The target is a DUF6916 domain-containing protein from Pseudomonas, and its sequence here may cover just one domain. The site is a stretch of beta strands and neighbouring loops, with prolines and aliphatic side chains among polar and acidic ones. All structures and binding outcomes here are computed predictions, not measurements.

Target sequence: MLDQITGEHFRQLLGTSRPLYLSDGSEIPVVIVSVVDKPNARMSATGRMPFGVELSSPAQTTFIDGPCAIELPELGRIEGIVVSRTPELGRDASHTYFDITVN

Starting nanobody (VHH): QVQLQESGGGLVQAGGSLRLSCAASGYTSSLVFIGWYRQAPGKEREFVAAILTDPYPFYADSVKGRFTISRDNAKNTVYLQMNSLKPEDTAVYYCAAHRYESGELSTYWGQGTQVTVSS

Predicted starting complex, target first:
Amino acid sequence: MLDQITGEHFRQLLGTSRPLYLSDGSEIPVVIVSVVDKPNARMSATGRMPFGVELSSPAQTTFIDGPCAIELPELGRIEGIVVSRTPELGRDASHTYFDITVN
Amino acid sequence: QVQLQESGGGLVQAGGSLRLSCAASGYTSSLVFIGWYRQAPGKEREFVAAILTDPYPFYADSVKGRFTISRDNAKNTVYLQMNSLKPEDTAVYYCAAHRYESGELSTYWGQGTQVTVSS
């Protein structure tokens, strides 16, 4: 299932909100903020186009990084997606920010 | 611009109930969350509850089972039903709306409404 996800599965969700399921059984609300293809990270011409996803959450959390689950169009619940917290870097301090990198 | 108007705060005894309202007006078509934060004296503002674009409610652990968030889409109004109130729920409650547009996420805040729970 992880090998089947593409940037388009996330692009369909830009500007929408949904649960991110954490490994401890809890969940936080996230917005899909951006999806960026990373052609310079591509390891083969026949492989998946690598991409990054930026997430934002209005919730406060101690989550730093780890495998998470999220519902995607057509694929349903995808588990094992590594999500990492990133610095806010002058953005809205009431939010927390996360990155997904898929190669 | 988005404007948020809160109402329903007040003084209540422990174990009692209050219902907060937040009416959103202005340019509301790009809202992705609307919900509530609270700030007690000397503490950081903390998340309480929110409703997502797909009306899925979220709650902070400290309020689950006691608070219920709901939305009236026709009125662009969000409600927070607060039951089984405790003194530690005493805080200024802020409505917040989160807007996504053109790759940017921004937050709009209400003025706050005081909730005081006496023992």

Numbering is sequential along each chain, not by an antibody scheme. Each step makes substitutions in the reference, the best binder so far, and they carry forward only if the modelled interface improves.

## Step 1: F58I, Y100S

With F58I in CDR2 and Y100S in CDR3, the modelled interface deteriorates sharply. In the reference, F58 lies against target P19, E27, I28 and P29, while Y100 covers target G15 and V33 and hydrogen-bonds to the V33 backbone. The variant cannot be placed reliably. Lost aromatic surface is a plausible cause, at either position or both.

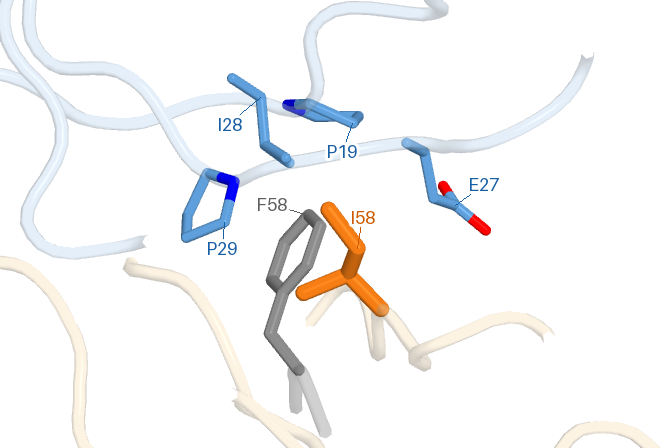
F58I beside target P19, E27, I28 and P29, with the old side chain gray, the new one orange and target residues blue. These views use one predicted model apiece and draw its polar contacts as dashes; only those that persist from model to model count as bonds in the text.

## Step 2: V32T, F33V

The CDR1 pair V32T and F33V makes the modelled interface deteriorate. Binder V32 normally meets target V31, and F33 spans target S17, P29, V31 and P58. No dependable pose emerges, perhaps because threonine adds polarity to a hydrophobic contact and valine lacks the ring's reach.

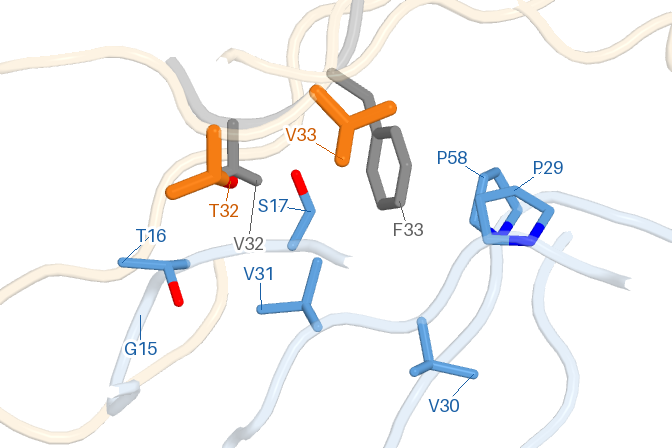
V32T and F33V near target S17, P29, V31 and P58.

## Step 3: D54N, H98D, E104R

Combining D54N in CDR2 with H98D and E104R in CDR3 improves the modelled interface greatly, and this becomes the reference. Binder D98 keeps the histidine's hydrogen bond and packing with target H95 but gives up target P58. Binder N54 and R104 only graze target S17 and V33, respectively, where their predecessors have no steady contact.

Elsewhere, binder F47 gains a backbone hydrogen bond to target Q60, and T107 trades its hydrogen bond to target D92 for packing against D92 and H95. Aspartate may be a better partner for the target's histidine, and shedding net negative charge may suit an acidic target, but no single substitution can take the credit.

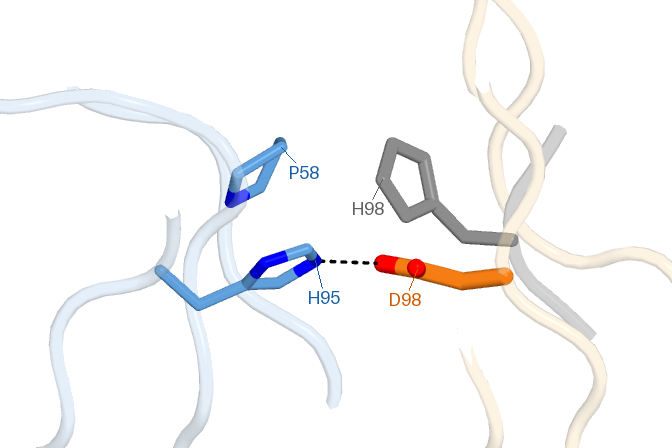
H98D with target P58 and H95.

## Step 4: L52S, T53M, Y56K

L52S, T53M and Y56K all fall in CDR2, and the modelled interface deteriorates badly. In the reference, L52 rests on target S17, R18 and P29, T53 hydrogen-bonds to target S17, and Y56 touches target P19 while bonding to E27. The variant's position is uncertain. Serine probably cannot supply leucine's packing, although either companion could also contribute.

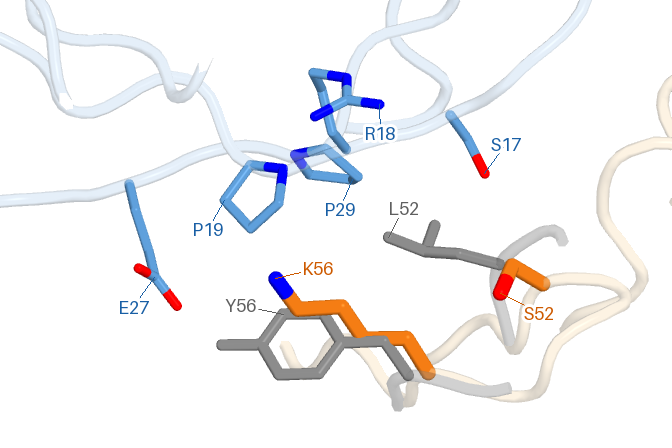
Y56K and L52S overlaid on the reference pose, near target S17, P19, E27 and P29.

## Step 5: F33Y, Y100G

After F33Y and Y100G, the modelled interface deteriorates severely. Binder Y33 keeps target V31 and P58 and adds a hydrogen bond to H95, but leaves S17, P29 and V30. G100 loses the tyrosine's hold on target L14, G15 and V33, and binder T53 loses hydrogen bonding to target S17. The new bond apparently cannot repay these losses.

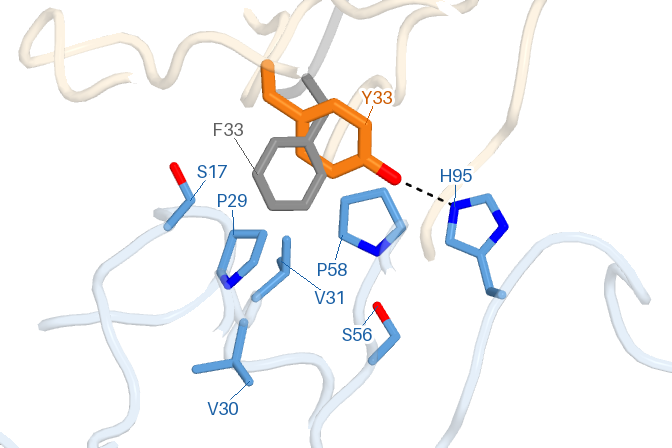
F33Y among target S17, P29, V31, P58 and H95.

## Step 6: T53G, Y56R

With T53G and Y56R in CDR2, the modelled interface improves, and both enter the reference. Binder R56 forms a salt bridge with target E27, replacing the tyrosine's hydrogen bond there and its packing on P19. G53 retains a backbone hydrogen bond to target S17, though the threonine's other bonds go, as does binder L52's contact with target R18. The charge pairing plausibly outweighs those losses, but glycine's flexibility may help too.

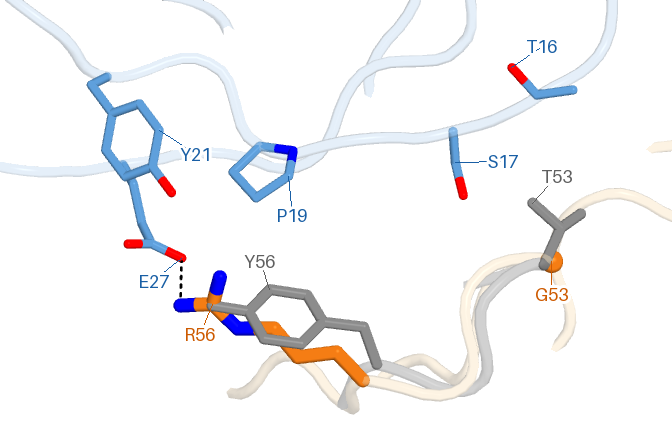
Y56R and T53G with target S17, P19, Y21 and E27.

## Step 7: L31I, P57T

L31I in CDR1 and P57T in CDR2 cause the modelled interface to deteriorate. Neither position steadily touches the target before or after, and neighbours even gain contacts, such as binder L52 with target R18 and binder R56 with target P19. The contacts do not explain this result, though the proline may help hold the loop's shape.

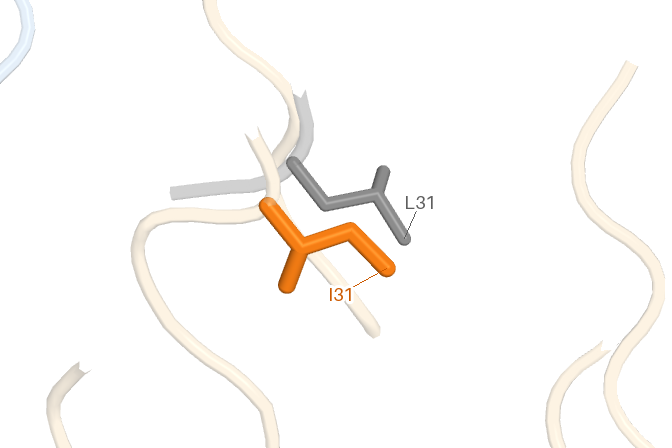
L31I, with no target residue close enough to draw.

## Step 8: F33N, P57T, Y100F

When F33N, P57T and Y100F come together, the modelled interface deteriorates sharply, leaving no trustworthy pose. Asparagine puts a polar group where binder F33 meets target P58, and phenylalanine lacks the hydroxyl that probably bonds Y100 to the target's V33 backbone. Either could matter, as could an indirect effect of P57T.

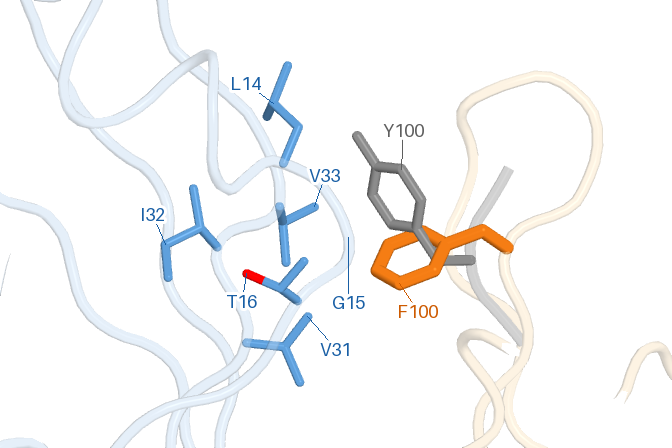
Y100F overlaid on the reference pose, near target L14, G15 and V33.

## Step 9: N54R, F58L, G103N

N54R and F58L in CDR2, plus G103N in CDR3, bring a large deterioration in the modelled interface. The new contacts are uncertain. Binder N54 and G103 only brush the target in the reference, whereas F58 lies across target E27, I28 and P29. That makes the missing flat ring a natural suspect, without clearing the other substitutions.

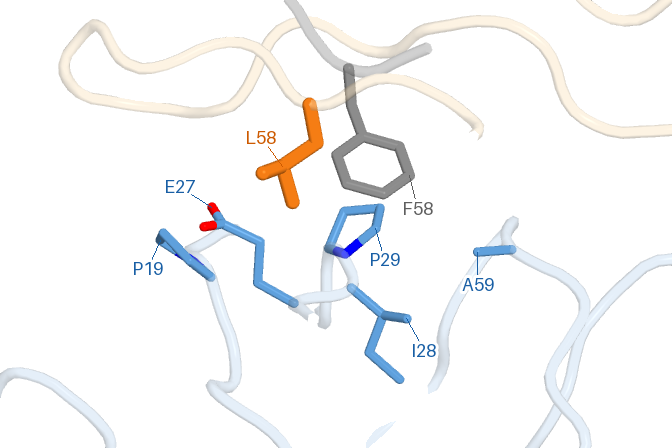
F58L beside target E27, I28 and P29.

## Step 10: Y100I, G103L, R104L

CDR3 takes Y100I, G103L and R104L, and the modelled interface deteriorates heavily. Binder I100 touches target V31 and V33 but loses L14, G15 and the backbone hydrogen bond. L103 picks up target L14, while L104 has no steady partner. Scattered aliphatic contacts seem a poor replacement for tyrosine's combined packing and bonding.

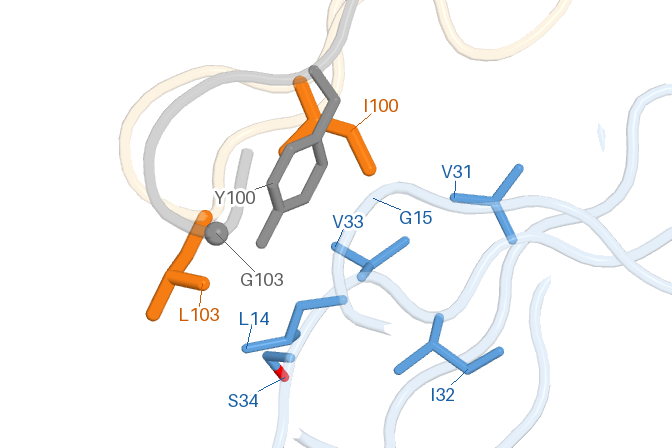
Y100I and G103L with target L14, G15, V31 and V33.

## Step 11: F33D, R56S, Y100F

Under F33D, R56S and Y100F, the modelled interface deteriorates steeply, and the binder has no reliable placement. Serine cannot keep the salt bridge to target E27, aspartate would bring charge against target P58, and F100 has no hydroxyl to offer target V33. Each is a plausible cost.

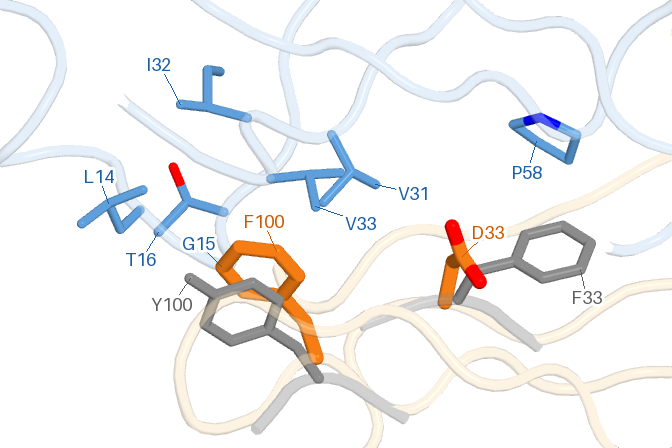
Y100F and F33D overlaid on the reference pose, near target L14, G15, V33 and P58.

## Step 12: G53Y, R56K, D98S

G53Y, R56K and D98S together make the modelled interface deteriorate greatly. With no convincing pose, the reasons are tentative. Tyrosine may crowd the backbone approach to target S17, and serine may fall short of target H95. Lysine keeps the charge facing target E27 but lacks arginine's forked hydrogen-bonding geometry.

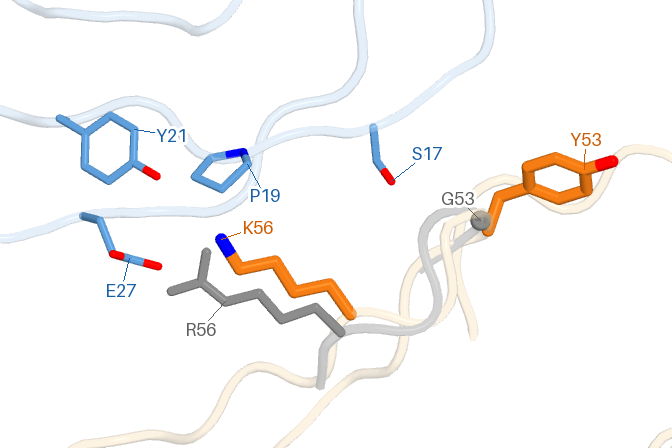
R56K and G53Y overlaid on the reference pose, near target S17, P19, Y21 and E27.

## Step 13: G53L, N54Y, Y100L

With G53L, N54Y and Y100L, the modelled interface deteriorates. Binder L53 only skims target S17, but Y54 takes over the backbone hydrogen bond and leans on target R18. L100 still touches target V33, without the tyrosine's hydrogen bond or its reach to L14 and G15. CDR2 seems to compensate locally, so the thinner CDR3 contact may be the main cost.

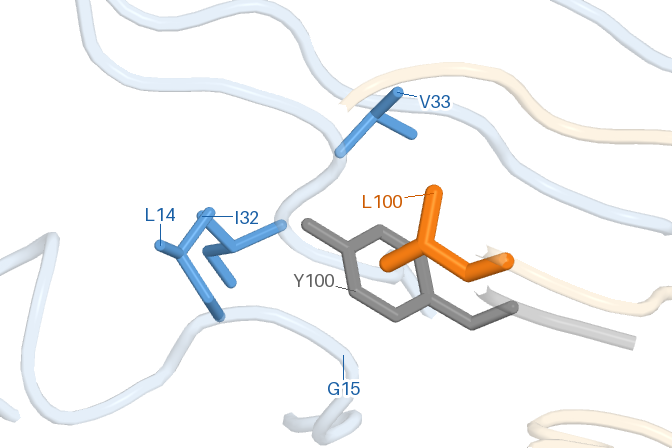
Y100L with target L14, G15, I32 and V33.

## Step 14: L105Y, T107N

The CDR3 substitutions L105Y and T107N lead to a severe deterioration of the modelled interface. Binder Y105 keeps the leucine's contact with target V31, extends to V33 and S56, and hydrogen-bonds to S56. N107 stays on target D92 but loses H95. That loss may matter, but the contacts alone do not account for so large a drop.

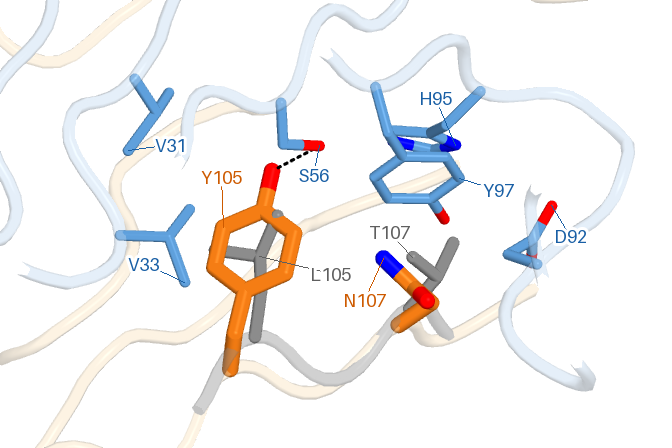
L105Y and T107N with target V31, V33, S56, D92 and H95.

## Step 15: F33Y, G53H, T107R

F33Y, G53H and T107R alter every CDR, and the modelled interface deteriorates badly. No well-defined complex is predicted. Each substitution adds bulk at an existing contact, by target P58, S17 and the D92/H95 pair respectively, so crowding is a possible cause.

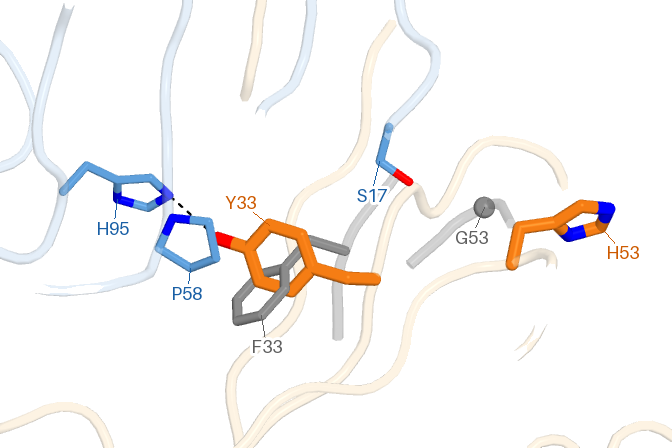
F33Y and G53H near target S17, P58 and H95.

## Step 16: L52I, F58I, G103I

On introducing L52I, F58I and G103I, the modelled interface deteriorates sharply and the pose becomes uncertain. Binder L52 and F58 both meet target P29 in the reference, and G103 sits at the edge of target V33. Isoleucine is hydrophobic, but its branch near the backbone may fit these places poorly. As in steps 1 and 9, losing the F58 ring is a likely contributor.

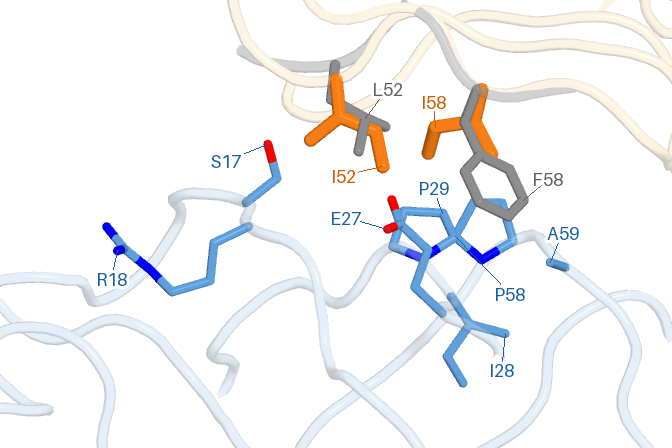
F58I and L52I overlaid on the reference pose, near target S17, E27, I28 and P29.

## Step 17: D98I, G103A, L105N

D98I, G103A and L105N in CDR3 make the modelled interface deteriorate drastically, with no dependable pose. Isoleucine's side chain cannot hydrogen-bond to target H95, asparagine is a polar replacement for the leucine on target V31, and alanine restricts the loop. Mismatched polarity is a reasonable explanation.

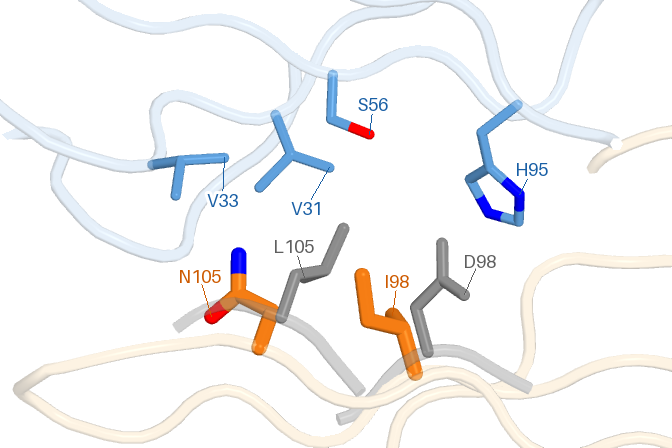
L105N and D98I overlaid on the reference pose, near target V31, V33, S56 and H95.

## The design and its interface

The best design is the reference from step 6, carrying T53G, D54N, Y56R, H98D and E104R. Its modelled interface is greatly improved over the start and is predicted with confidence.

Final sequence: QVQLQESGGGLVQAGGSLRLSCAASGYTSSLVFIGWYRQAPGKEREFVAAILGNPRPFYADSVKGRFTISRDNAKNTVYLQMNSLKPEDTAVYYCAADRYESGRLSTYWGQGTQVTVSS

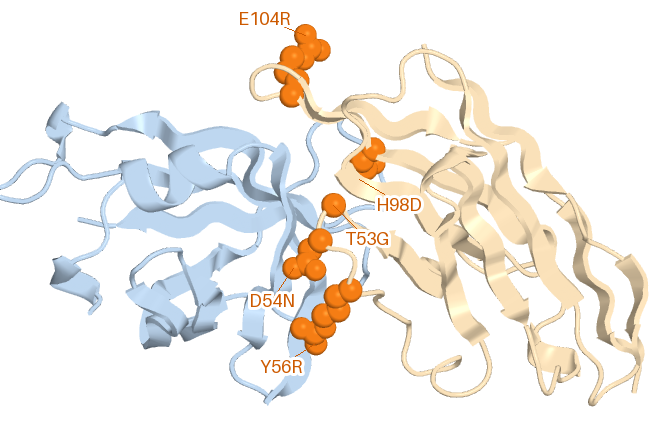
The whole final complex, with the target pale blue, the binder pale orange and side chains that differ from the start as orange spheres.

Every step changes several residues, so preferences at single positions are inferences. The predictions favor aromatic binder residues on the target's nonpolar patches: F33 on P58, F58 along E27 to P29, and Y100 over L14, G15 and V33, with its hydrogen bond to the backbone. Binder V32 and L105 add aliphatic packing on target V31, as L52 does on target P29. Framework Y37, F47 and W109, which are never varied, engage the target loops around P58 and D92.

For polar contacts, the predictions favor arginine at binder position 56 facing target E27, aspartate at 98 facing target H95, a small residue at 53 whose backbone can reach target S17, and a compact threonine at 107 against target D92 and H95. They disfavor designs that replace the aromatics at binder positions 33, 58 or 100, add bulk at 53, 103 or 107, or put polar side chains in place of the leucines at 52 and 105.